A binder for this site had to cover greasy and aromatic side chains while accommodating the charged groups around them. The target was a type IV Mrr restriction endonuclease domain-containing protein from Pseudomonadota, possibly a single domain of it, and the site was mostly helical with adjoining loops. The starting design, a 94-residue minibinder, met it mainly through three strands. All structures and effects on binding described here were computed predictions, and none was measured.

Target sequence: MPLQAHERGYAFEAFLRRCFDMAGLTAREPFRNTGEQIDGSFLLGEETYLLEAKWHSQPTGVADLHVFHGKLDQKAAWARGLFVSYNGFTTEGLAAFGSGKRLICMDGRDIYDALDRQIPLKAVLERKVRRAAETGRPFIPARELFDQHGGSR

Starting binder sequence: MSREEKAKKLKKIAEKFLKKKGVKKIKVPALESEDPDYELFPFFILFDNGKVIFAPLIIPKKLSPEEEEKLEEKVLKVLEKGLKKSPFFEKEKK

The predicted pose of the binder on its target:
Amino acid sequence: MPLQAHERGYAFEAFLRRCFDMAGLTAREPFRNTGEQIDGSFLLGEETYLLEAKWHSQPTGVADLHVFHGKLDQKAAWARGLFVSYNGFTTEGLAAFGSGKRLICMDGRDIYDALDRQIPLKAVLERKVRRAAETGRPFIPARELFDQHGGSR
Amino acid sequence: MSREEKAKKLKKIAEKFLKKKGVKKIKVPALESEDPDYELFPFFILFDNGKVIFAPLIIPKKLSPEEEEKLEEKVLKVLEKGLKKSPFFEKEKK
Repeated sequence: MPLQAHERGYAFEAFLRRCFDMAGLTAREPFRNTGEQIDGSFLLGEETYLLEAKWHSQPTGVADLHVFHGKLDQKAAWARGLFVSYNGFTTEGLAAFGSGKRLICMDGRDIYDALDRQIPLKAVLERKVRRAAETGRPFIPARELFDQHGGSR
Repeated sequence: MSREEKAKKLKKIAEKFLKKKGVKKIKVPALESEDPDYELFPFFILFDNGKVIFAPLIIPKKLSPEEEEKLEEKVLKVLEKGLKKSPFFEKEKK
């Protein structure tokens, strides 16, 4: 039973779509799947977010973050985005990107932690958005967001 | 067998094969499938070093007794492939 990279991409896409559906994150259009990458959009509250999701073997670096931010600029100066990199982000890439506050980031560990702790994906994203606005950090791990005693805000 | 029951069975198989491999926890969410004939069972595997591996398994919605008997073999193949492709668990010389 051969599972190609393309089949893994479909499995990851199906999982994300199910998570978005369960969370009430309305996809505006069908996601485009190019094998190991998904492009799409969804609503978080009343805000439209562009989505890029990757499950490549390497962590995402600054080049990919810049490319995605450029896609946001092509839509509107106020456009927002979510970048999902299953295998994470390089420390150097996040540091160099620092000025791109119109997107937030999520990695595979965030997804695992949400599943393990039964935290809805919408709640994870809402917390990430708020903390990014407050701190300027595009990536704050879910374990940090939900680590606080008594701590859902 | 429900999707949740299949997921539990698949998780037990994965726990058996990943014993002694530094695995901290395994999640197998039961996903609803739009495919009329197949179901998707993603394995999310957390290791002691904090890293997570994604390993998907696709199986028929209707399993014959022969196919049920071979689930263990299918899970092993998927897990081995997932482990080999992870950048966080590069092959050791053995």

Each variant carried mutations in the binder and was compared with the baseline, the best design up to that point.

K25R+P87V changed a first-strand lysine, which touched target Y112 and formed a salt bridge with D116, and a loop proline resting against target S57 and N87. The pair was predicted to destabilize the complex, and no reliable binding mode emerged. Arginine kept the positive charge, so side-chain shape or the loss of proline's rigidity may have mattered.

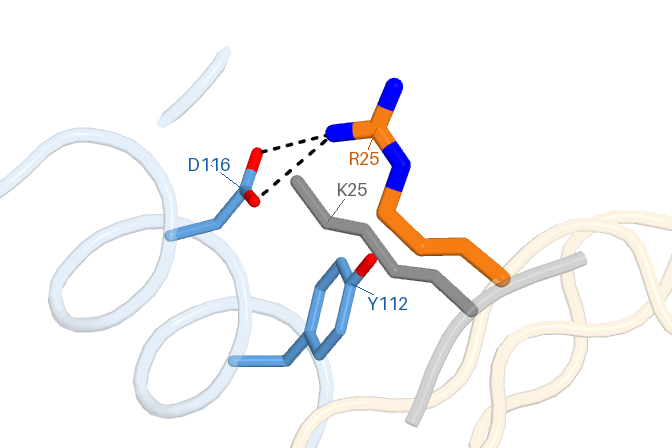
K25R near target Y112 and D116, with the old side chain gray, the new one orange and target residues blue. Throughout, dashed lines are the polar contacts of just the one model drawn; only those that persist from model to model count as bonds in the text.

I26P+L31S altered two first-strand residues: I26 had no consistent partner, while L31 lay against target F15 and R18. Destabilization was predicted, and the binder's position became uncertain. Proline lacks the backbone NH used in strand pairing and serine offers little nonpolar surface, so either could have been responsible.

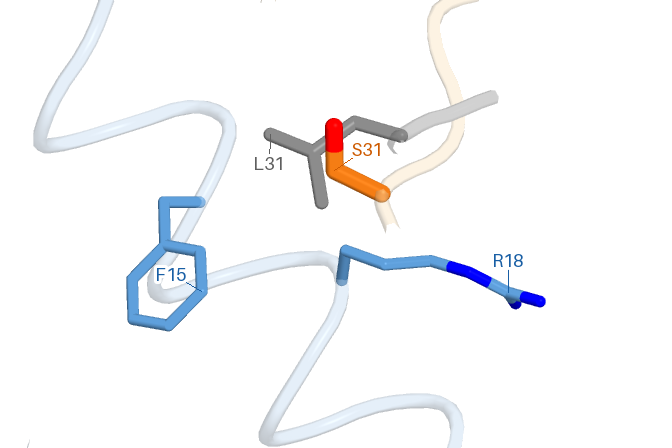
L31S near target F15 and R18, with the variant overlaid on the baseline pose.

In K27D+F44L, the first-strand lysine had touched target Y112 and paired with D116, and the second-strand phenylalanine had covered target F15, I111, Y112 and L115. This variant was predicted to destabilize the complex and could not be placed with confidence. Aspartate beside D116 would plausibly be repelled, though leucine's contribution could not be separated.

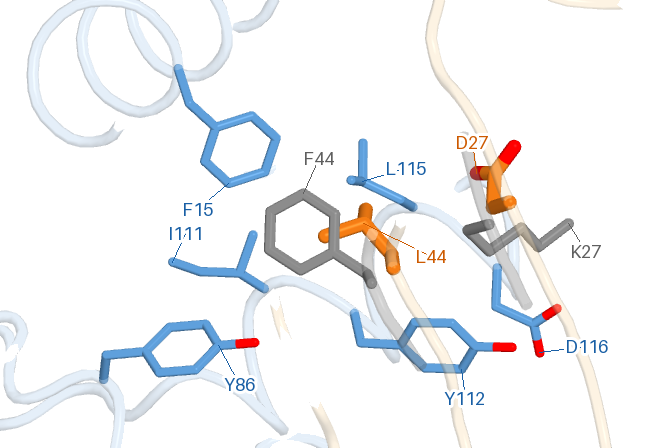
F44L and K27D with target F15, I111, Y112, L115 and D116.

K24E+F88Y reversed a charge that had no regular target contact and added a hydroxyl to a loop residue touching target N87. Predicted stability was essentially unchanged. E24 stayed clear of the target, Y88 hydrogen-bonded to the backbone of N87, and binder K85 moved against the like-charged target R8. That repulsion may have offset the new bond. The baseline stood.

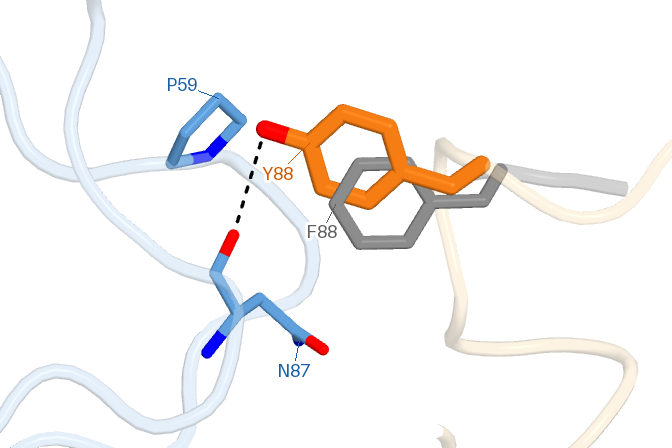
F88Y beside target P59 and N87.

V52R+P87D put charges in place of a third-strand valine, which sat against target R109 and Y112, and the proline next to target S57 and N87. The complex was predicted to be destabilized, with no dependable pose. A long, positive side chain may have suited the neighborhood of R109 poorly, and the loop had again lost its proline.

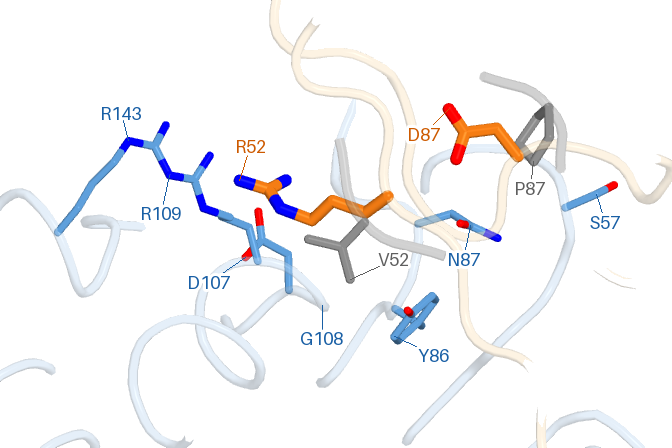
V52R and P87D overlaid on the baseline pose, near target S57, Y86, N87 and R109.

P42F+P56D replaced a second-strand proline touching target F15 and a third-strand proline touching target R8 and A11. These mutations were predicted to destabilize the complex, leaving its arrangement unresolved. Phenylalanine might have crowded F15, or aspartate might have been costly to bury against A11.

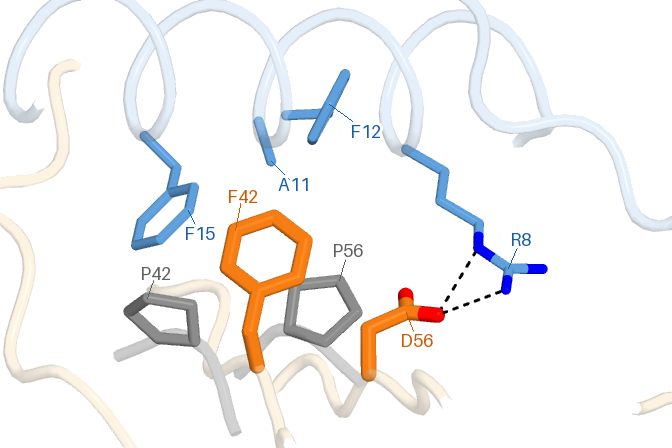
P42F and P56D with target R8, A11, F12 and F15.

L40K+V52T changed a second-strand leucine in contact with target A11 and the valine beside target R109 and Y112. The pair was predicted to leave stability about the same, and was not kept. K40 only grazed target Y10 and A14, while T52 retained valine's contacts and hydrogen-bonded to target Y86. Elsewhere, binder K85 approached target R8, and binder K27 lay less snugly against D116. Threonine's valine-like shape probably explained its acceptance.

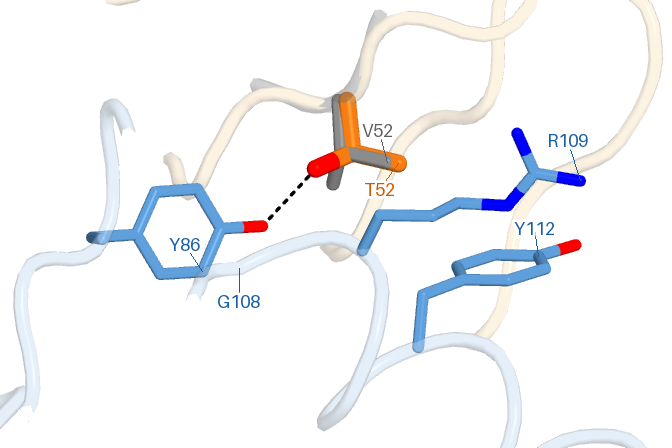
V52T among target Y86, G108, R109 and Y112.

K25Q+L46I neutralized a lysine paired with target D116 and reshaped a second-strand leucine lying on target R109 and Y112. The prediction was a destabilized complex without a trustworthy pose. Losing the salt bridge was one plausible cause, and isoleucine's branching closer to the backbone was another.

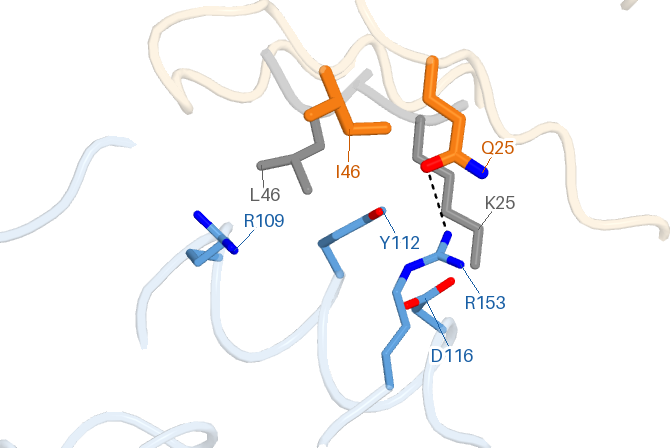
L46I and K25Q near target R109, Y112 and D116.

K81E reversed a charge in the binder's second helix, at a position with no lasting target contact. It was predicted neither to stabilize nor to destabilize the complex appreciably, so the baseline remained. E81 touched target R8 and binder K85 formed a salt bridge with target E36, while binder F88 left target N87. These peripheral changes may have balanced out.

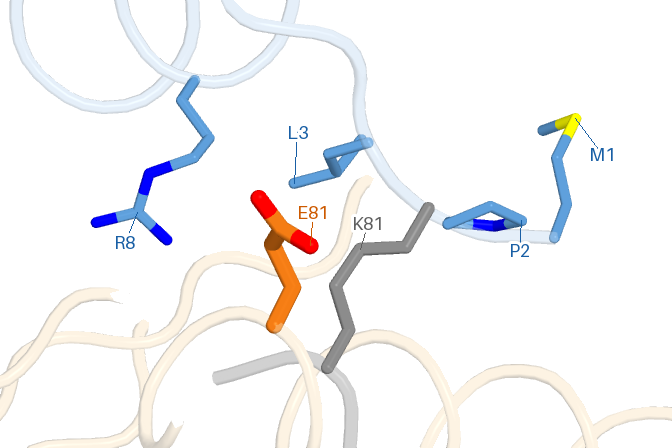
K81E near target M1, P2, L3 and R8.

P42N+G50A changed the proline against target F15 and a third-strand glycine whose backbone hydrogen-bonded to target R109. Together they were predicted to destabilize the complex, and no convincing pose was found. Asparagine may have been a poor partner for F15 here, or alanine may have disfavored a backbone shape that glycine allowed.

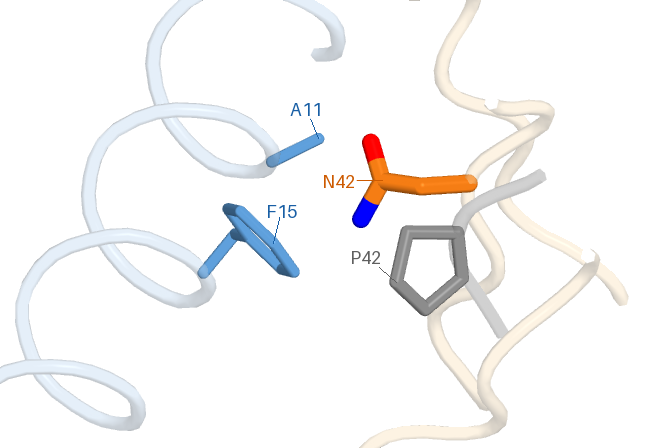
P42N beside target A11 and F15.

P29L+F88Q replaced a first-strand proline that brushed target F15 and L115, along with the phenylalanine next to target N87. This variant was predicted to stabilize the complex and became the baseline. L29 only skimmed F15, and Q88 had no persistent partner. Elsewhere, binder E34 and K85 formed salt bridges with target R17 and E36, respectively, and binder F44 lost touch with target I111. The gain may therefore have come from a shift in seating, with neither mutation individually credited.

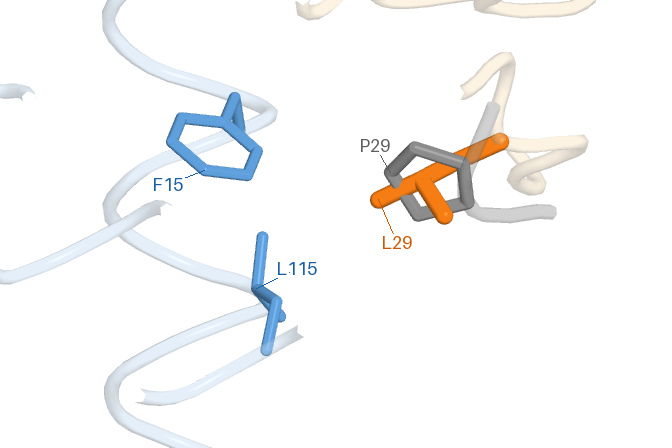
P29L near target F15 and L115.

K25L+K27D removed both lysines that formed salt bridges with target D116, of which K27 also touched Y112. The pair was predicted to destabilize the complex severely, and the binder had no well-defined placement. D116 would have lost its positive partners and gained a negative neighbor, a likely source of the penalty.

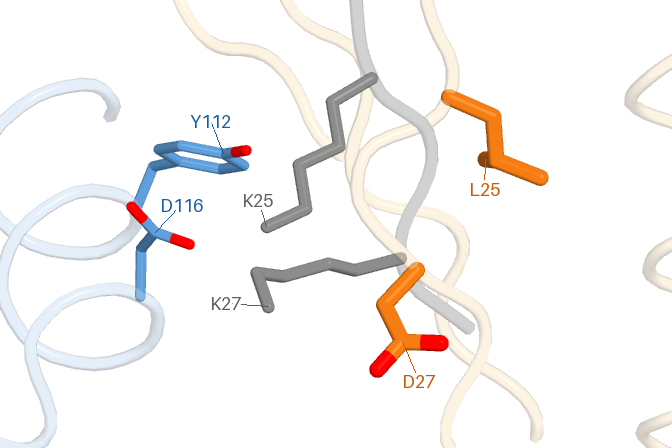
K27D and K25L overlaid on the baseline pose, beside target Y112 and D116.

K27Q+F54R changed the same K27 and a third-strand phenylalanine, by then nestled among target F12, F15, W55 and Y86. Strong destabilization was predicted, with no credible pose. Burying arginine's charge in that aromatic pocket seemed the likelier cause, although a salt bridge was removed too.

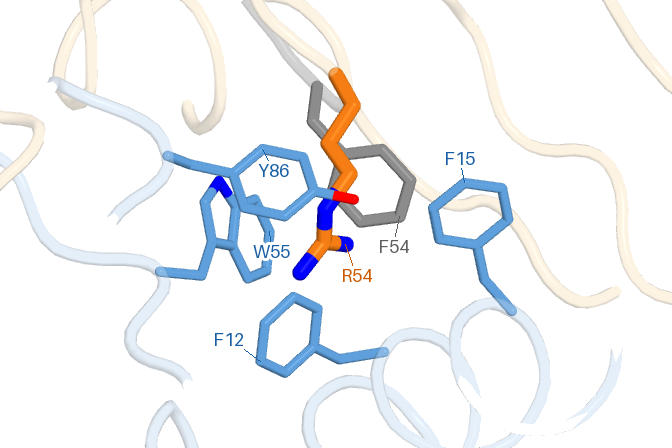
F54R overlaid on the baseline pose, among target F12, F15, W55 and Y86.

F44N substituted a small amide for the ring that now contacted target F15, Y86, Y112 and L115. It was predicted to stabilize the complex greatly and was carried forward. N44 still touched F15 and hydrogen-bonded to Y86, while binder K25 settled against target D116. Asparagine may have satisfied the tyrosine's hydroxyl and let the strands sit closer. Leucine, tried earlier only alongside K27D, could not have offered that side-chain bond.

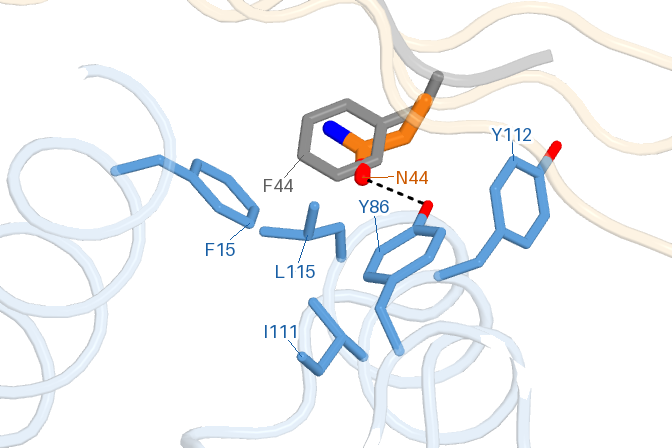
F44N among target F15, Y86, I111, Y112 and L115.

K27I+K51R exchanged the lysine that touched target Y112 and paired with D116, plus a third-strand lysine without a stable target contact. The complex was predicted to be further stabilized, and this became the baseline. I27 lay against target Y112, L115 and D116, binder N44 reached L115, and R51 found no steady partner. Isoleucine probably covered this nonpolar patch better than lysine, aspartate or glutamine could while K25 kept D116 paired, but R51's share was not isolated.

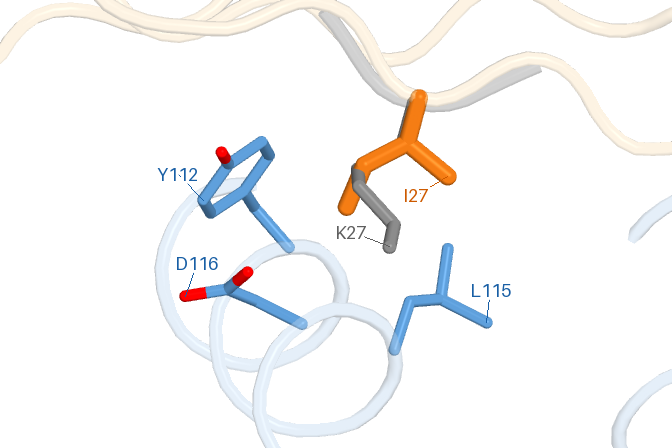
K27I against target Y112, L115 and D116.

That design was the best overall, carrying K27I+P29L+F44N+K51R+F88Q. It was predicted to form a far more stable complex than the starting design, with a confidently modelled interface.

Final binder sequence: MSREEKAKKLKKIAEKFLKKKGVKKIIVLALESEDPDYELFPFNILFDNGRVIFAPLIIPKKLSPEEEEKLEEKVLKVLEKGLKKSPQFEKEKK

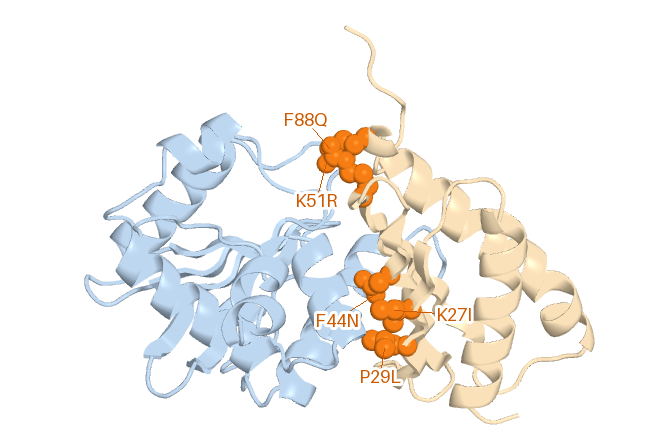
The final complex, with the target pale blue, the binder pale orange and the changed side chains as orange spheres.

The predictions favored nonpolar coverage with a few well-placed polar groups. Binder F54 filled the target's pocket of F12, F15, W55 and Y86, flanked by compact prolines at 42 and 56. Binder I27, L29, L46 and V52 covered the surface around target F15, R109, Y112 and L115, with threonine apparently tolerated at 52. The clearest single preference was for a small polar side chain, asparagine, at 44, bonding to target Y86. Backbone hydrogen bonds joined binder G50 to target R109 and binder I53 to target Y86. Around the rim, binder K25, E34 and K85 paired with target D116, R17 and E36, respectively.

The predictions argued against an acid at binder position 27, arginine at 52 or 54, proline at 26, serine at 31, and replacing K25, P42, L46, G50, P56 or P87. Those warnings all came from paired mutations, so each marked a suspect position without establishing the cause.